Q: The target is a ribbon-helix-helix protein from Hyphomicrobiales: MTALTDNARPRKHSLNIAGHRTSISLEDAFWTALREIAREEQRPVGDIVAEIDGARGASGLSSAIRVYVLSRYRQKATWQQGQR

The starting antibody Fv, numbered sequentially along each chain, is: VH: EVQLQESGPSLVKPSQTLSLTCSVTGDSDKDGYLSWIRKFPGNKLEYMGYIKNDGDTLYHPSLKSRISITRDTSKNQYYLQLNSVTTEDTATYYCASHSNKVWGAGTTVTVSS VL: DIVLTQSPATLSVTPGDSVSLSCRASQSILFHIHWYQQKSHESPRLLIKYAKRLASGIPSRFSGSGSGTDFTLSINSVETEDFGMYFCQQSFSYLSTFGGGTKLEIK

Structure prediction before any mutation:
């Protein structure tokens, strides 16, 4: 087992969303990235997840979170490229 | 509850520097960014830029050569400086809490000879 | 730059009517849209954040919907204090942008 395969395994995370406990399953890399986004935006992870949940339509919640995380980091990379 | 108040001159001559101060009180979100936004005659809004708690700034590309946003954390004050103004810079200037999305009352600045 | 196009530019209604205001983005902004009200001689007031989240102290007759590029602010049973300007703002990109506004006025 390599470190990549261990890090690629989803783990459960409990969140409090609108007064309810909700469980999500995310790989460590995505969970860490989601918390970094929350810290930079200075708002709780639960709020971000609730917003994703309300916008996801038919997509699964964990899948929608991964897509969201990717979109935010792509925007960051685009901005940093333009600032050089 | 956070409250923001802009202050500075209401009239500036072309080619001069516009300097405004934003005073922040009642801050419940001390780690938020502070933004400057202006509203032109005709109600068009332009996001001018922000300063983060760590001092990093972001500026609108069209303003980058002549804008400066700074802060004095001991006074909880933030400053906008816009160099080489023209009549096109006539607007109402607002500071806003980025995290809380709360705006100050605004200050109208006219650039005229 | 991400362009936000608000429509209609002006909406004339009678108190008690229900209305919808549109904001369309030139590219996907996910749910990173915020709605403000600005009355004459007042600062903008946050109504809705992140497409659907009602801001603290805002009456429940206000609601937001949409994701991606098409967003709607709805006011169920307009009251006399609701007349004024309404703006959308995107915060998806680091450089935020605003719509041109919709004026809600009494018929």

All structures and binding effects here are computed predictions, not experimental findings.

Would light Leu30→Ile with light His32→Trp, both in CDR-L1, be a predicted gain or loss for binding?

A: A large loss. Both original residues pack against target Tyr68, and His32 also hydrogen-bonds to it and touches target Arg72. The variant cannot be placed reliably. Tryptophan may be too bulky, but the two effects cannot be separated.

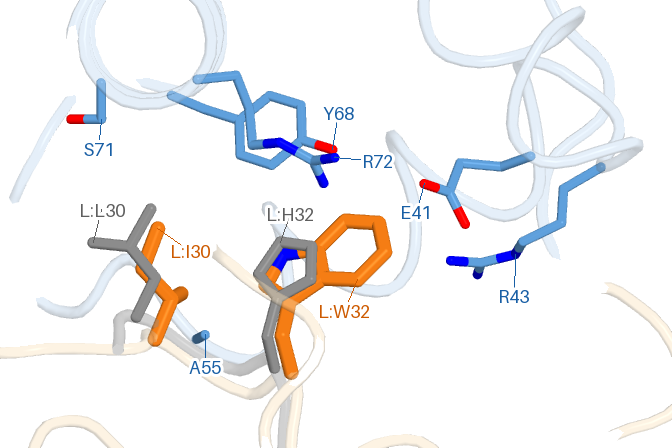
Light His32→Trp and Leu30→Ile near target Tyr68 and Arg72, with old side chains gray, new ones orange and target residues blue. These views use one predicted model apiece and draw its polar contacts as dashes; the text goes by what most predictions agree on, which may be fewer bonds.

Q: Is light Phe92→Ala, in CDR-L3, a predicted downgrade from the parent sequence?

A: Yes, a downgrade. The backbone hydrogen bond to target Arg72 survives, but the packing on target Gln75 goes. New contacts from light Ser28 and Leu30 apparently cannot make up for the ring.

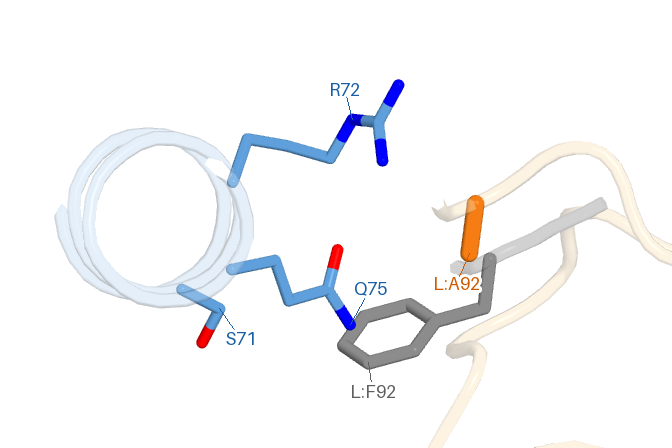
Light Phe92→Ala near target Ser71, Arg72 and Gln75.

Q: Does light Tyr50→Asn with light Phe92→Leu favour or disfavour predicted binding?

A: It strongly disfavours it. Tyr50, in CDR-L2, hydrogen-bonds to target Arg43 and lies against both it and target Glu51. With that ring and Phe92's removed, no dependable pose emerges.

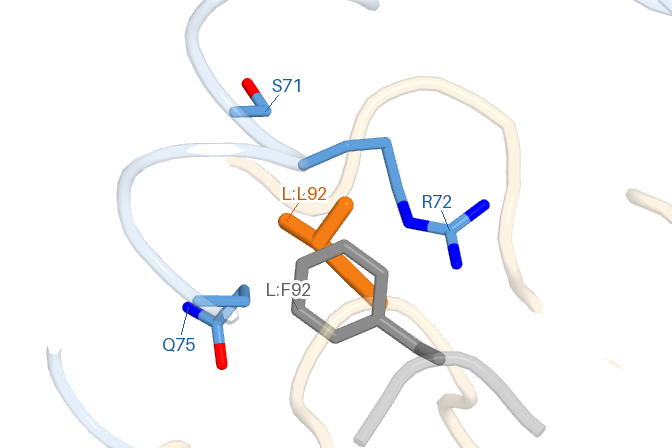
Light Phe92→Leu near target Ser71, Arg72 and Gln75.

Q: Do light Ser91→Ala and light Ser93→Lys leave modelled binding better or worse?

A: Much worse. Both CDR-L3 serines only graze the target. Lys93 adds packing on target Gln75, but hydrogen bonds vanish from heavy Tyr33 to target Glu40 and from light Tyr50 to target Arg43. Lysine may sit poorly near target Arg72 and Lys76, though neither replacement is isolated.

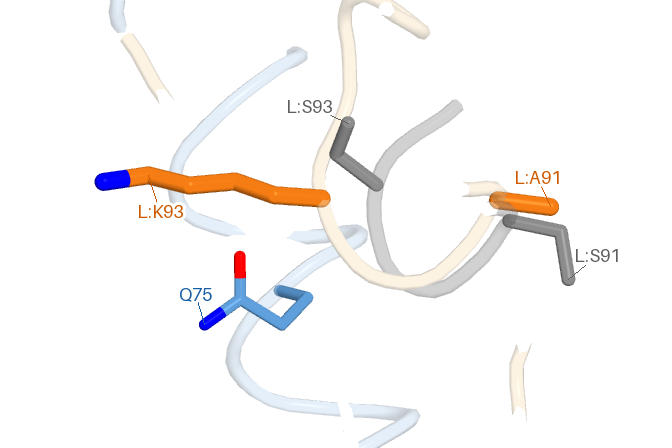
Light Ser93→Lys and Ser91→Ala near target Gln75.

Q: What verdict do the predictions give heavy Tyr33→Phe with heavy Asn53→Thr?

A: Neutral; binding is about flat. Position 33, in CDR-H1, trades its hydrogen bond to the target Glu40 backbone for packing on target Gln42. Thr53, in CDR-H2, hydrogen-bonds to that glutamine, where asparagine has no steady contact. These changes may cancel.

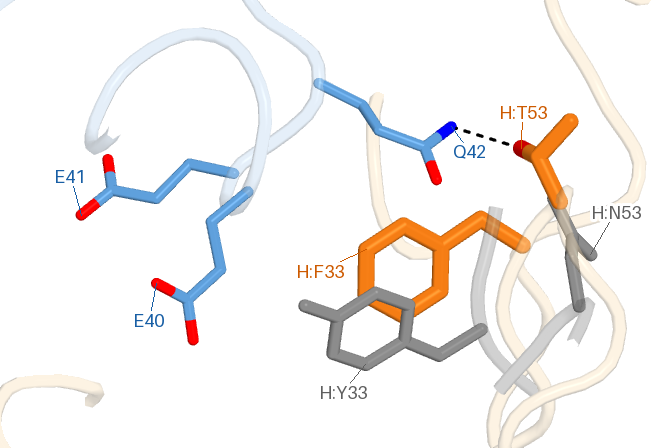
Heavy Tyr33→Phe and Asn53→Thr near target Glu40 and Gln42.

Q: Would light Phe92→Arg with light Tyr94→His be an expected gain or loss?

A: A large loss. Tyr94 rests against target Lys76 and Trp79, and Phe92 against target Gln75; the variant has no trustworthy pose. Reduced packing and added positive charge near target Arg72 are both plausible causes.

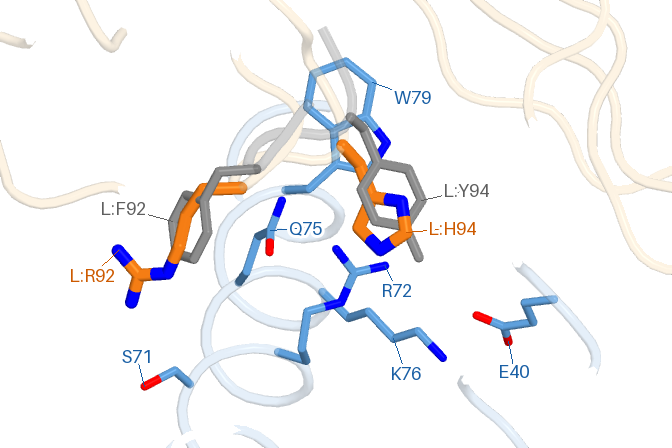
Light Tyr94→His and Phe92→Arg near target Arg72, Gln75, Lys76 and Trp79.

Q: Should light Arg53→Leu, in CDR-L2, count as a predicted downgrade?

A: Yes, a severe one. Arginine forms a salt bridge with target Glu51 and packs on target Asp47, whereas leucine merely rests against Glu51. Heavy Asp31 also loses its backbone hydrogen bond to target Gln42. This acidic patch seems to need a positive partner.

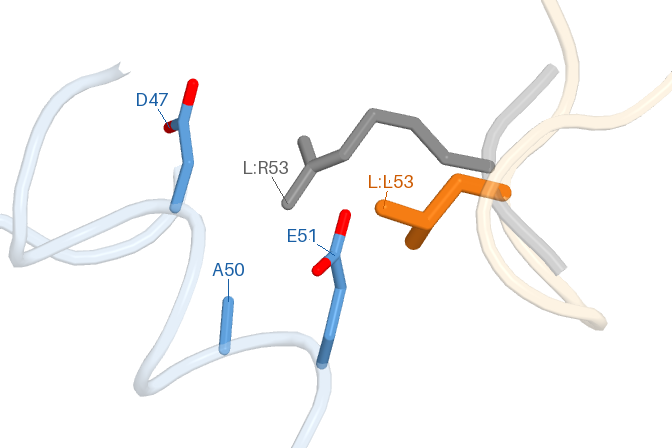
Light Arg53→Leu near target Asp47, Ala50 and Glu51.

Q: Comment on whether heavy Gly32→Lys, in CDR-H1, favours modelled binding.

A: It favours it, and the variant becomes the parent sequence. Glycine's backbone hydrogen bond to target Gln42 disappears, and lysine only brushes that residue. Heavy Tyr33 exchanges its bond to target Glu40 for packing on Gln42. These contacts do not clearly explain the gain.

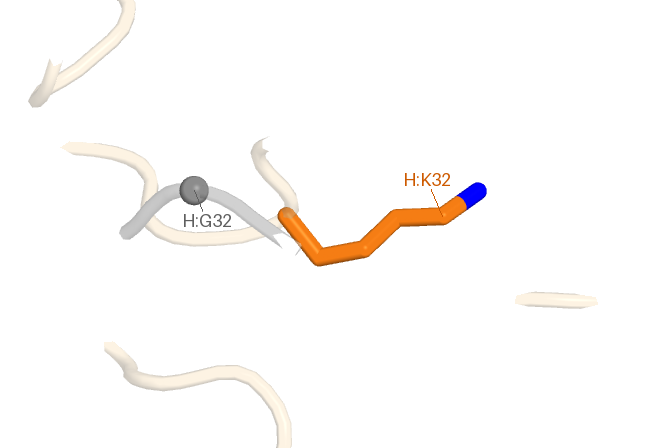
Heavy Gly32→Lys, with the old binder laid onto the new pose and no target residue close enough to draw.

Q: Is predicted binding better or worse with light Tyr50→Asn alone?

A: Far worse. Asparagine hydrogen-bonds to target Glu51 and packs on it, but gives up both of tyrosine's contacts with target Arg43. Heavy Tyr33 also stops packing on target Gln42. A short amide probably cannot replace a ring spanning Arg43 and Glu51.

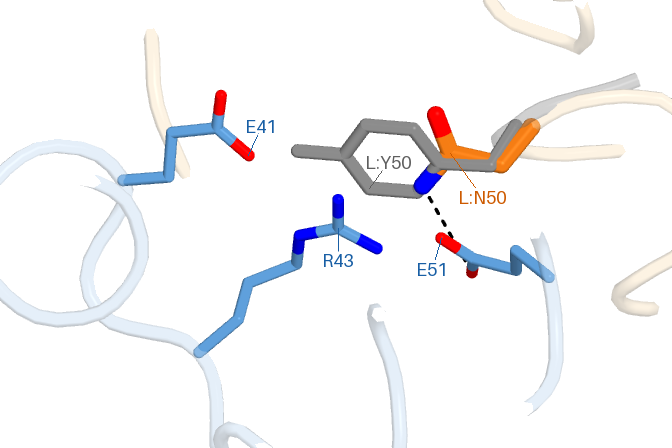
Light Tyr50→Asn near target Glu41, Arg43 and Glu51.

Q: What is the computed verdict on heavy Leu58→Ile with light Tyr94→Val?

A: Favourable; binding goes up, and both replacements join the parent sequence. Ile58, in CDR-H2, makes less contact with target Trp79 than leucine. Val94 drops tyrosine's hydrogen bond to target Glu40, keeps the packing on target Lys76 and Trp79, and adds a backbone bond to target Gln75. Light His32 now hydrogen-bonds to target Arg72, while light Phe92 trades its bond to that arginine for packing. The fit along this helix may be closer, but neither replacement can be credited alone.

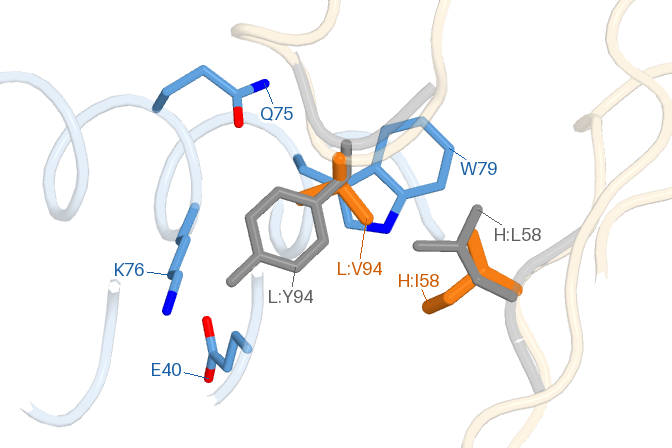
Light Tyr94→Val and heavy Leu58→Ile near target Glu40, Gln75, Lys76 and Trp79.

Q: Would light Lys52→Asn with light Phe92→Ser be a predicted gain or loss?

A: A large loss. Position 52, in CDR-L2, gives up only a faint touch on target Gly54. Ser92 makes a backbone hydrogen bond to target Arg72 but loses the ring's packing on target Ser71, Arg72 and Gln75. Light His32's bond to Arg72 also goes. The alanine result makes the missing ring a likely contributor.

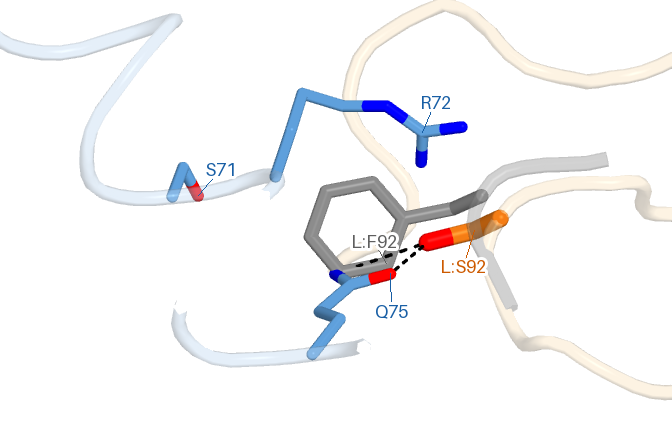
Light Phe92→Ser near target Ser71, Arg72 and Gln75.

Q: Is light Tyr50→Arg with light Ser91→Arg an expected downgrade?

A: Yes, a steep one. Arg50 keeps the packing and forms a salt bridge with target Glu51, but replaces the hydrogen bond to target Arg43 with a close approach of like charges. Arg91, like serine, hardly reaches target Arg72. Repulsion could contribute at either position.

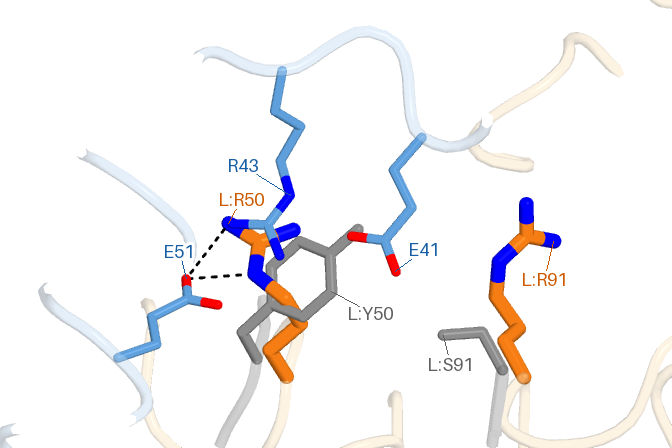
Light Tyr50→Arg and Ser91→Arg near target Glu41, Arg43 and Glu51.

Q: Does heavy Tyr33→Asp favour or disfavour predicted binding?

A: It does neither. Tyrosine's packing and backbone hydrogen bond with target Gln42 give way to glancing contact with target Glu40 and Gln42, while light Arg53 gains a bond to the target Asp47 backbone. The ring seems dispensable, but the parent sequence stays.

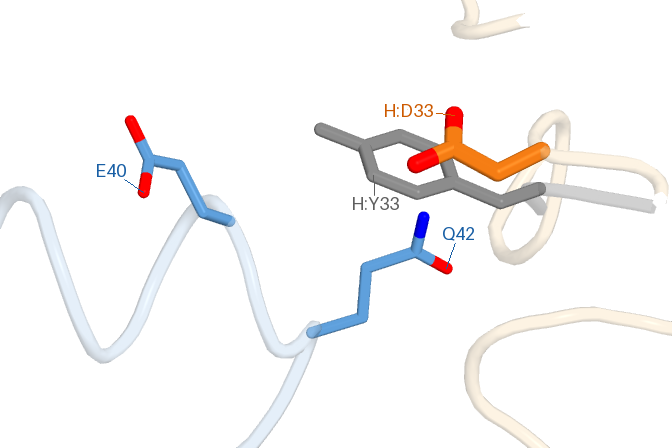
Heavy Tyr33→Asp near target Glu40 and Gln42.

Q: Do light Leu30→Phe and light Tyr50→Phe leave computed binding better or worse?

A: Neither; it looks about equal, so they are not kept. Phe30 extends leucine's packing on target Tyr68 to target Ser71. Phe50 loses the hydrogen bond but still covers target Arg43 and Glu51. Light Arg53 gains a salt bridge to target Asp47, while target Trp79 loses some packing. Position 50's ring probably matters more than its hydroxyl, though compensation is possible.

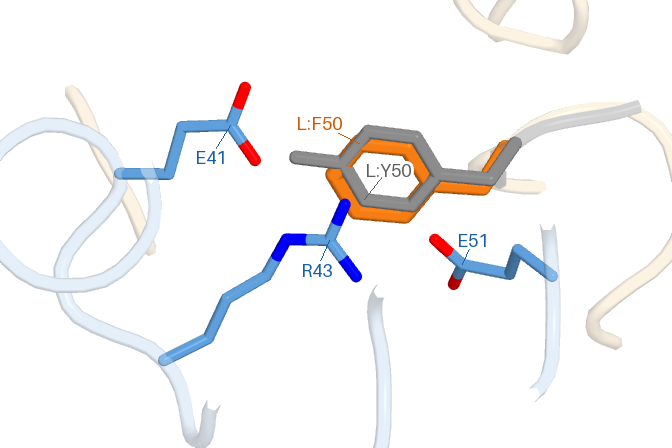
Light Tyr50→Phe near target Glu41, Arg43 and Glu51.

Q: What verdict do the predictions give heavy Ile58→Phe with light Ser91→Val?

A: Unfavourable; binding goes down. Phe58 packs on target Trp79, which isoleucine only skims, and Val91, like serine, scarcely meets target Arg72. Despite new bonds from light Arg53 and Phe92, light His32 loses its bond to Arg72, and packing on target Ser71 and Lys76 lapses. Added bulk at either position may shift the fit.

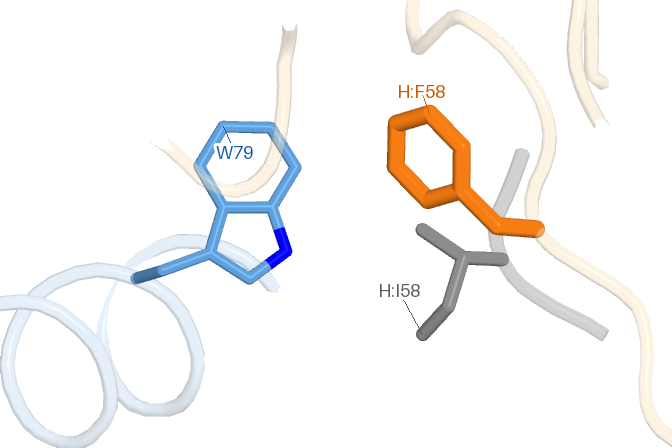
Heavy Ile58→Phe near target Trp79.

Q: Which design is best overall?

A: The one carrying heavy Gly32→Lys, heavy Leu58→Ile and light Tyr94→Val. It has a confidently modelled interface and is predicted to bind far better than the start: VH: EVQLQESGPSLVKPSQTLSLTCSVTGDSDKDKYLSWIRKFPGNKLEYMGYIKNDGDTIYHPSLKSRISITRDTSKNQYYLQLNSVTTEDTATYYCASHSNKVWGAGTTVTVSS VL: DIVLTQSPATLSVTPGDSVSLSCRASQSILFHIHWYQQKSHESPRLLIKYAKRLASGIPSRFSGSGSGTDFTLSINSVETEDFGMYFCQQSFSVLSTFGGGTKLEIK

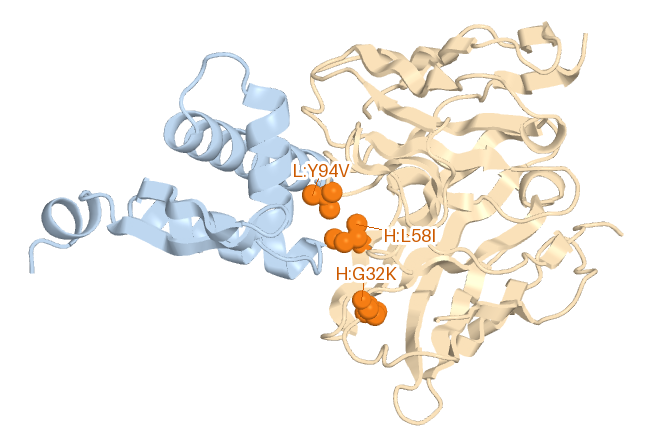
The final complex, with the target pale blue, the binder pale orange and side chains that differ from the start as orange spheres.

Q: What does this target want from a binder?

A: The predictions favour an interface carried mainly by the light chain: a positive residue at light 53 facing target Glu51, an aromatic ring at light 50 across target Arg43 and Glu51, and phenylalanine at light 92 against target Ser71, Arg72 and Gln75. Light Leu30, Phe31 and His32 gather around target Tyr68, with the histidine supplying hydrogen bonds. Compact, nonpolar light Val94 and Leu95 suit target Trp79. Heavy CDR-H1 meets target Gln42, with lysine preferred over glycine at 32 and latitude at 33.

The predictions argue against shrinking light 50 or 92, or removing the charge at light 53. With less certainty, since these replacements come only in pairs, they also discourage tryptophan at light 32, replacing light Ser91, and adding positive charge near target Arg43, Arg72 or Lys76.